A minibinder against a SnoaL-like domain-containing protein

An arginine projecting from a helix, with an aspartate one turn away and a beta sheet alongside, marked the middle of the site on this target, a SnoaL-like domain-containing protein from Streptosporangiales. The binder was a 73-residue minibinder. Every structure and binding outcome described here came from computation, not experiment.

The target sequence was MSDVLVALDRLRRAYNRHDLDALARCFGERGVVVAPDGVGEGGEEVASYYGTFFSAFPDTRVVIQSVVVSGDILVSEYTVTGTHKGPYLAPGGDVVEPTDRPIGFRVCSVSHVVNGLIASHRIFYDQLELVTQIRGYVCFDKPGDEGE

The starting binder was MYKDLSKEEMIEIIKKLAKKYNINKMLVEVYIEFIESGIGVLENFEQMLLHAIMIKYGPGIYKIEDYFEELVE

The two are predicted to dock like this:
């Protein structure tokens, strides 16, 4: 079992248990998580990043769909599910109050693993897929557009 | 009921599901290796069951018990 696959398994299990300390320990000392909805460097900020999402979706779960490994790089495809039970900060800065609606969206992540710890975890997903499940619409108006 | 299965039974079900749903081979190998090693046995088995459910019914929150008999047919 390669170090990258072991690191993924630890991250997935920590996420699915909502164990913020274990999540932080999956990352190296200056390890980073980078996502459309936030970034974090180091254990405290990594825990904060995931904790914010768990507050919005306290039953969230990851289910891995596929993996590809090339050396110390791991690409993982997975589904994130949950129920919208807490405030969620949407793109553009709007807070979406809880709707009790279910979410399910597809995510692809690229992880670099060094000495069994995540050095970087870059998360890619379509924020429209997530936001439309809890809000039901998106807005393309630019700041400063005149009302009509 | 599915929670009482032996490791060997879990692995056989995973192999059947992988063939039935064309599940990524590397992922299948990873889960089987962890189960054989005794690491997160039930948790890794449940991941594969949920994966199969989600292939068939889409992303969502599922009780595995409601789908298990269908999955292993």

The binder's second helix lay against the target's N-terminal helix and the strand running through Ile64 to Val67. Its third helix passed from target Arg12 and Arg13 across the sheet, and the following loop reached target Thr79, Gly82 and Gly104. Each mutant was made from the best design so far.

L27H changed a leucine in the binder's second helix that rested on target Ile64, Gln65 and Val67. Once it was introduced, the predicted interaction weakened. The mutant could not be placed reliably; histidine was probably too polar for this largely aliphatic patch.

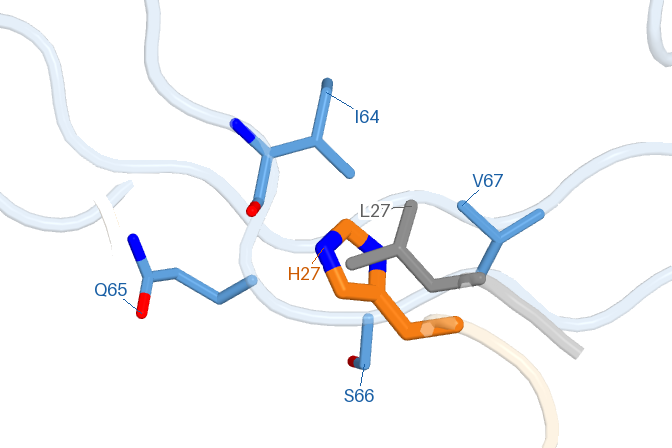
L27H is shown with the old side chain in gray, the new one in orange, and target Ile64, Gln65, Ser66 and Val67 in blue. Dashes in these pictures mark polar contacts in a single prediction; the discussion ignores those that don't recur across predictions.

L27Y replaced the same leucine, over the same strand, with tyrosine. According to the prediction, this made the binder worse at holding the target. Again no dependable pose emerged, and a rigid polar ring may have fitted the strand less well than leucine.

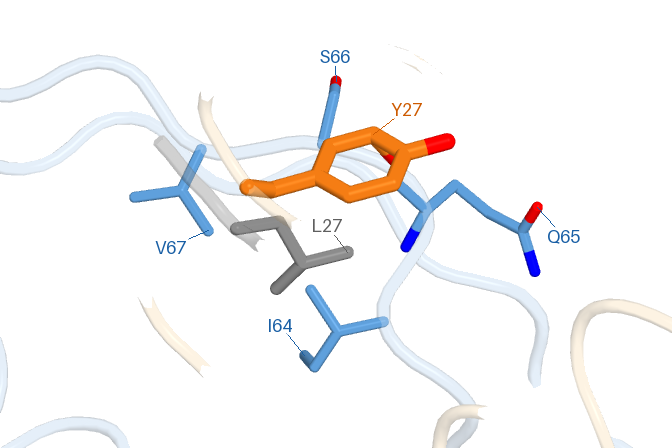
L27Y is shown beside target Ile64 through Val67.

M54R put arginine in place of a third-helix methionine that lay on target Val63 and Thr79. Applied to the best design so far, it disfavored binding in the model. The binding mode was uncertain, but partly burying a charge against valine would plausibly be costly.

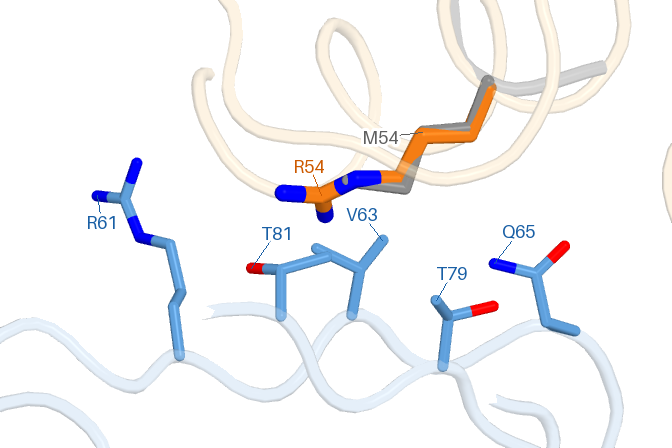
M54R is laid onto the earlier pose near target Val63 and Thr79.

L27V+E43I shortened the leucine over target Ile64, Gln65 and Val67 and removed a third-helix glutamate that formed salt bridges with target Arg13 and Arg17. This mutant was predicted to underperform the best design so far. It had no trustworthy pose, and lost reach, lost charge or both could have been responsible.

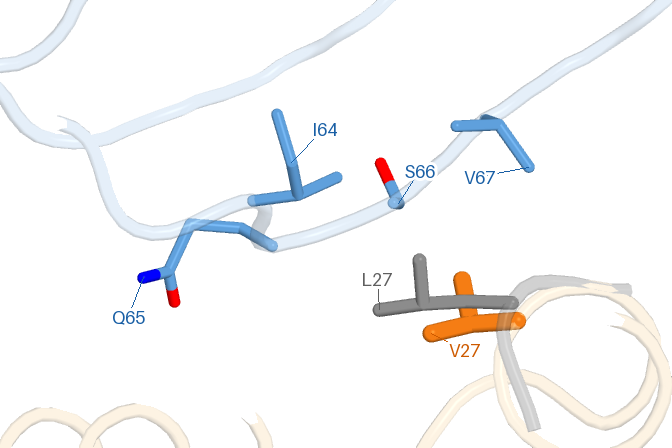
L27V is laid onto the earlier pose beside target Ile64 through Val67.

E43W exchanged that glutamate, the partner of target Arg13 and Arg17, for tryptophan. With it in place, the computed interaction weakened. The new contacts could not be assigned. Tryptophan can stack on arginine, but that apparently did not replace the charge pairing.

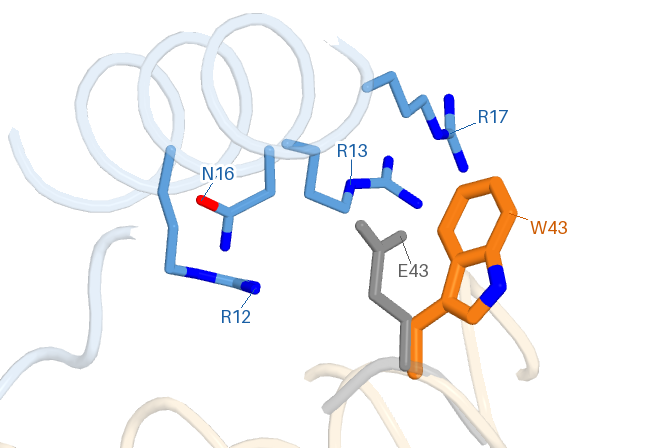
E43W is laid onto the earlier pose near target Arg12, Arg13 and Arg17.

M26K+Q47N altered a second-helix methionine touching target Val67 and Val69, and a third-helix glutamine that leaned on target Arg12 and hydrogen-bonded to the backbone of Val62 and Ile64. The prediction had the binder holding the target better, and both mutations were carried forward. Lys26 kept only the Val67 contact, while Asn47 settled against Val63 and Ile64 and retained the bond to the Ile64 backbone. Binder Leu27 also reached target Ser66, and binder His51 lost a hydrogen bond to target Gln65. The shorter amide may have seated the helix more snugly, though neither mutation was tested alone.

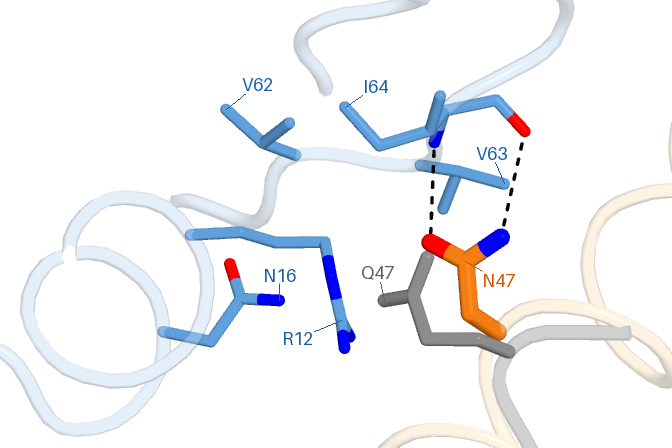
Q47N is shown with target Arg12, Val62, Val63 and Ile64.

I61F enlarged a binder loop isoleucine that now sat on target Gly82 and Thr83. Made in the best design so far, it disfavored predicted binding. The ring touched target Asp59 and Gly82, and binder His51 regained hydrogen bonding to Gln65, but binder Leu27 and Pro59 left target Ser66 and Gly104, respectively. The extra bulk may have shifted the binder.

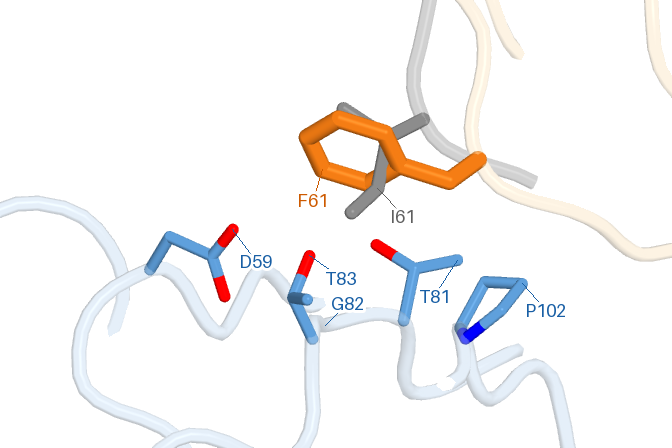
I61F is shown with target Asp59, Gly82 and Thr83.

I61L swapped that isoleucine on target Gly82 and Thr83 for its isomer. In the calculation, the mutant fell short of the best design so far. Leucine only grazed target Asp59, Thr81, Gly82 and Thr83, suggesting that isoleucine's shape mattered as well as its hydrophobicity.

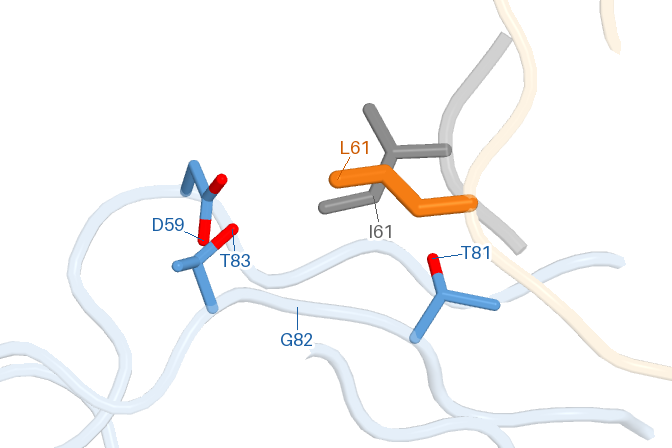
I61L is shown with target Asp59 and Thr81 through Thr83.

N44D+M54Q changed two third-helix residues, an asparagine hydrogen-bonded to target Arg12 and the methionine on target Val63 and Thr79. Once they were introduced, the modelled interaction weakened greatly. No convincing pose was found. An acid near target Asp9 and an amide on a hydrophobic contact were both possible causes.

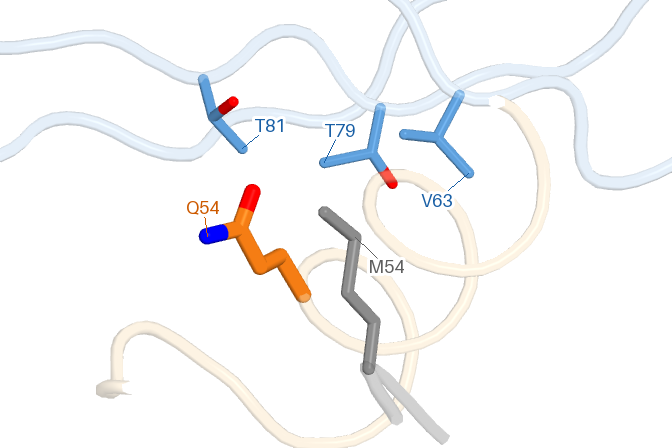
M54Q is laid onto the earlier pose near target Val63, Thr79 and Thr81.

L50E replaced a third-helix leucine lying against target Arg61 and Val63. According to the prediction, the binder was no better or worse at holding the target, and leucine stayed. Glutamate formed a salt bridge with Arg61 and still touched Val63, so the ion pair perhaps just repaid the cost of desolvating it.

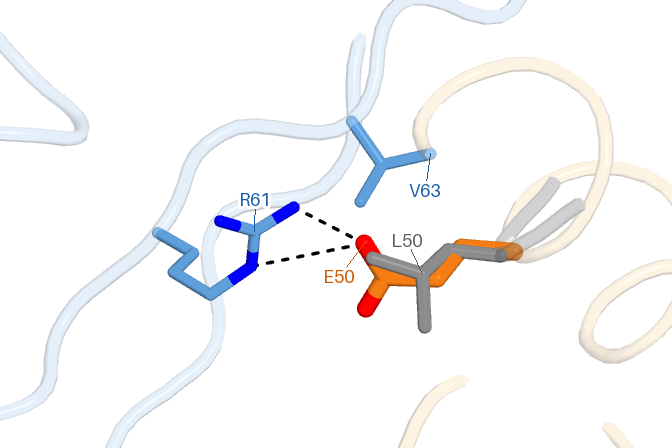
L50E is shown with target Arg61 and Val63.

L50D put the shorter acid in place of the same leucine on target Arg61 and Val63. Applied to the best design so far, it was roughly neutral for computed binding and was not kept. Aspartate made the same contacts as glutamate, suggesting a similar trade.

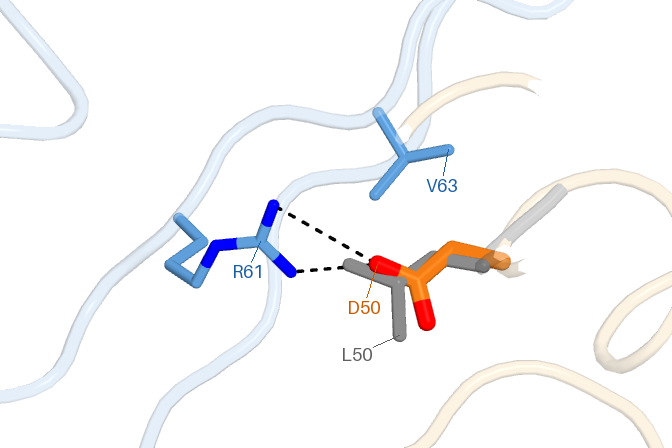
L50D is shown with target Arg61 and Val63.

F34W enlarged a second-helix phenylalanine that touched target Met1 and Asp9. The mutant was expected to underperform the best design so far. Tryptophan additionally reached target Leu8, Arg12 and Ile64, but binder Asn47 lost its packing and backbone bond along the strand and bonded to target Arg61 instead. The indole seemed to gain its contacts at the expense of more useful ones.

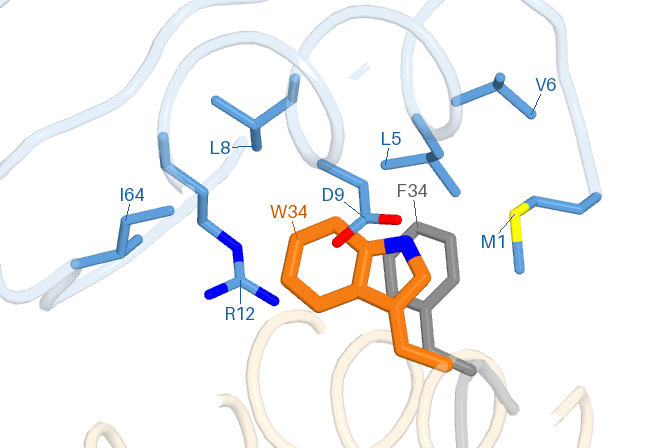
F34W is shown with target Met1, Leu8, Asp9, Arg12 and Ile64.

E33F changed a second-helix glutamate resting on target Met1. With it introduced, the predicted interaction persisted essentially unaltered, and glutamate was retained. Phenylalanine also lay on Met1, and binder Tyr31 gained a hydrogen bond to the backbone of target Ile64. This position was probably too peripheral to matter much.

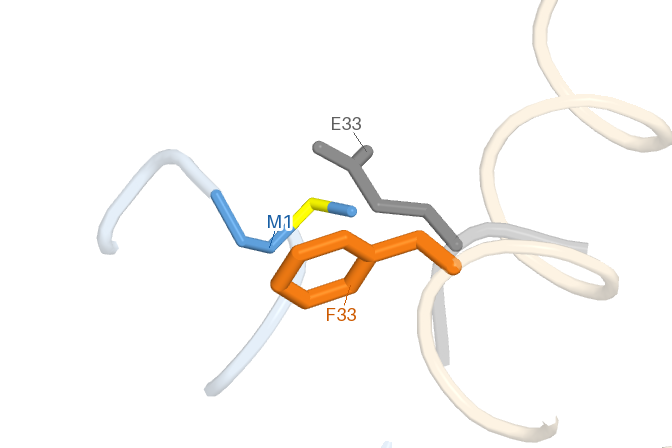
E33F is shown beside target Met1.

E43P+I61V removed the glutamate paired with target Arg13 and Arg17 and trimmed the isoleucine on target Gly82 and Thr83. By the prediction, the binder became far worse at holding the target. Its placement was unreliable. Proline removes the charge and can distort a helix, and valine offers less surface, so either could have contributed.

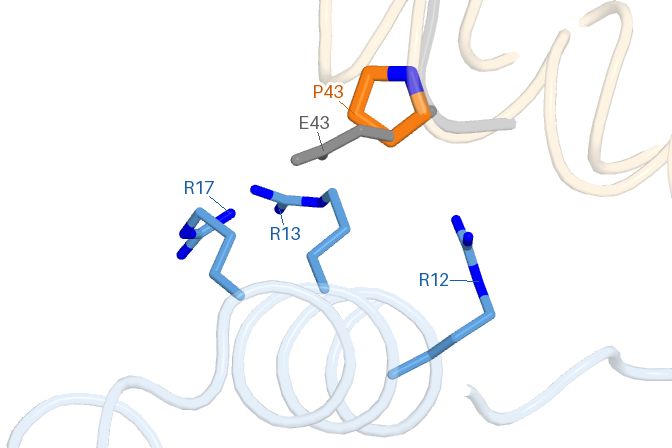
E43P is shown with target Arg12, Arg13 and Arg17.

N44E substituted glutamate for the asparagine bonded to target Arg12. Applied to the best design so far, it strongly disfavored modelled binding. There was no secure pose to inspect. An acid might seem a natural partner for Arg12, but target Asp9 lay one turn away and may have repelled it.

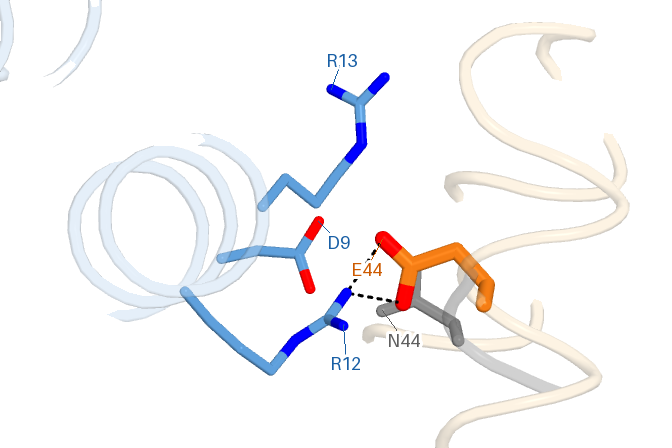
N44E is shown with target Asp9, Arg12 and Arg13.

N24D changed a loop asparagine, just ahead of the binder's second helix, that touched target Ser66. The mutant was predicted to outperform the best design so far by a wide margin and took its place. Asp24 still touched Ser66, and binder His51 gained a hydrogen bond to the backbone of target Gln65. These contacts hardly explained so large a gain. Aspartate often stabilizes the start of a helix, which was one possibility here.

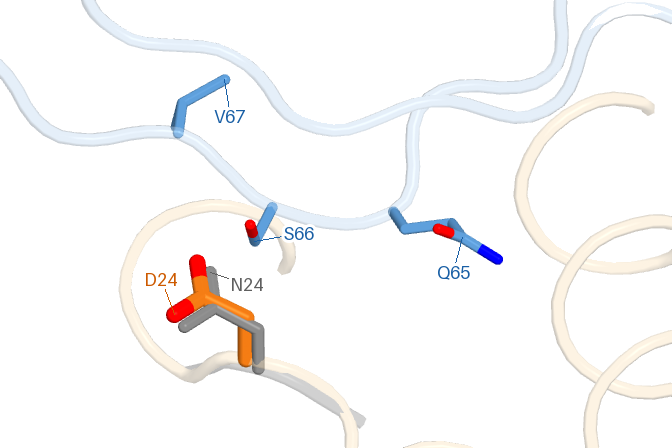
N24D is shown with target Gln65, Ser66 and Val67.

N44Q lengthened the asparagine bonded to target Arg12 by one methylene. Once it was introduced, the computed interaction strengthened, and the mutation was kept. Gln44 hydrogen-bonded to both Asp9 and Arg12 of the target. A neutral amide can donate to an acid and accept from an arginine, so glutamine probably combined the reach that asparagine lacked with the donor that the acids lacked.

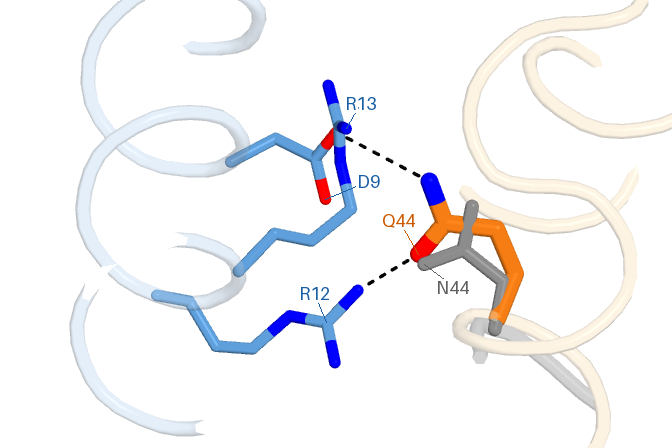
N44Q is shown with target Asp9, Arg12 and Arg13.

D24T+E43Y replaced the aspartate on target Ser66 and the glutamate that now paired with target Arg13 alone. According to the prediction, this left the binder much worse at holding the target. No pose could be trusted. Losing either acid might have hurt, and the two effects could not be separated.

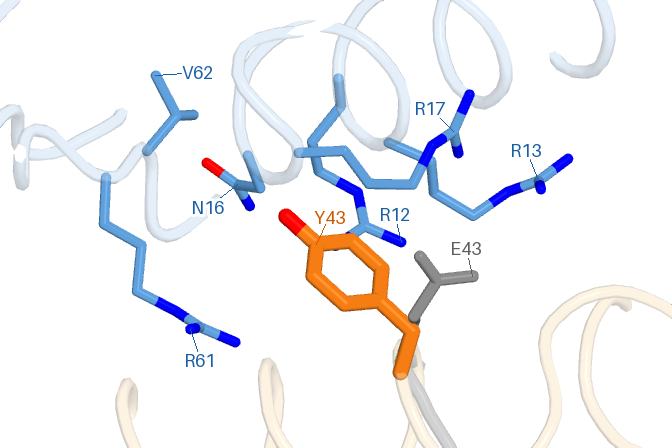
E43Y is laid onto the earlier pose near target Arg12, Arg13, Asn16 and Arg17.

E43L put leucine in place of the glutamate salt-bridged to target Arg13. Made in the best design so far, it sharply disfavored predicted binding. The geometry was again uncertain, but as with tryptophan, the likeliest cause was the loss of a negative charge beside the target's arginines.

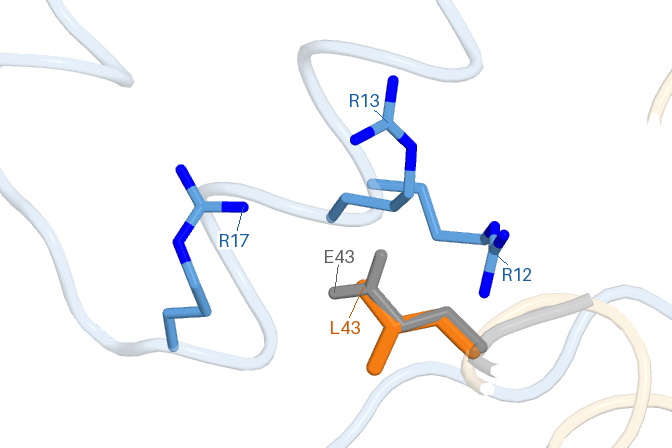
E43L is laid onto the earlier pose near target Arg12, Arg13 and Arg17.

The best design overall carried N24D+M26K+N44Q+Q47N. It was predicted to bind far better than the starting binder, and its interface was modelled with confidence.

Its sequence was MYKDLSKEEMIEIIKKLAKKYNIDKKLVEVYIEFIESGIGVLEQFENMLLHAIMIKYGPGIYKIEDYFEELVE

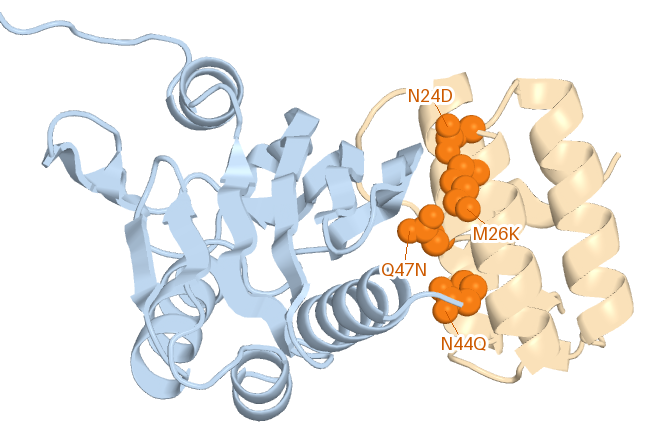
The final complex is shown with the target in pale blue, the binder in pale orange, and the side chains that differ from the start as orange spheres.

Against the target's charged helix, the predictions favored closely matched polar groups: binder Glu43 for target Arg13, and the neutral amide of binder Gln44 spanning target Asp9 and Arg12. Along the strand, they favored binder Asp24 beside target Ser66. Binder Asn47, bonded to the backbone of target Ile64, was favored in combination with Lys26. Around these, the preferred packing came from binder Leu27 on target Ile64 and Val67, Phe34 on the N-terminal helix, Met54 on Val63 and Thr79, and Ile61 on Gly82.

Binder position 50 tolerated an acid and position 33 a phenylalanine, without predicted gain. The changes to avoid, by these predictions, were removing the acid at 43, adding one at 44, placing polar rings at 27 or arginine at 54, enlarging the ring at 34, and reshaping the isoleucine at 61.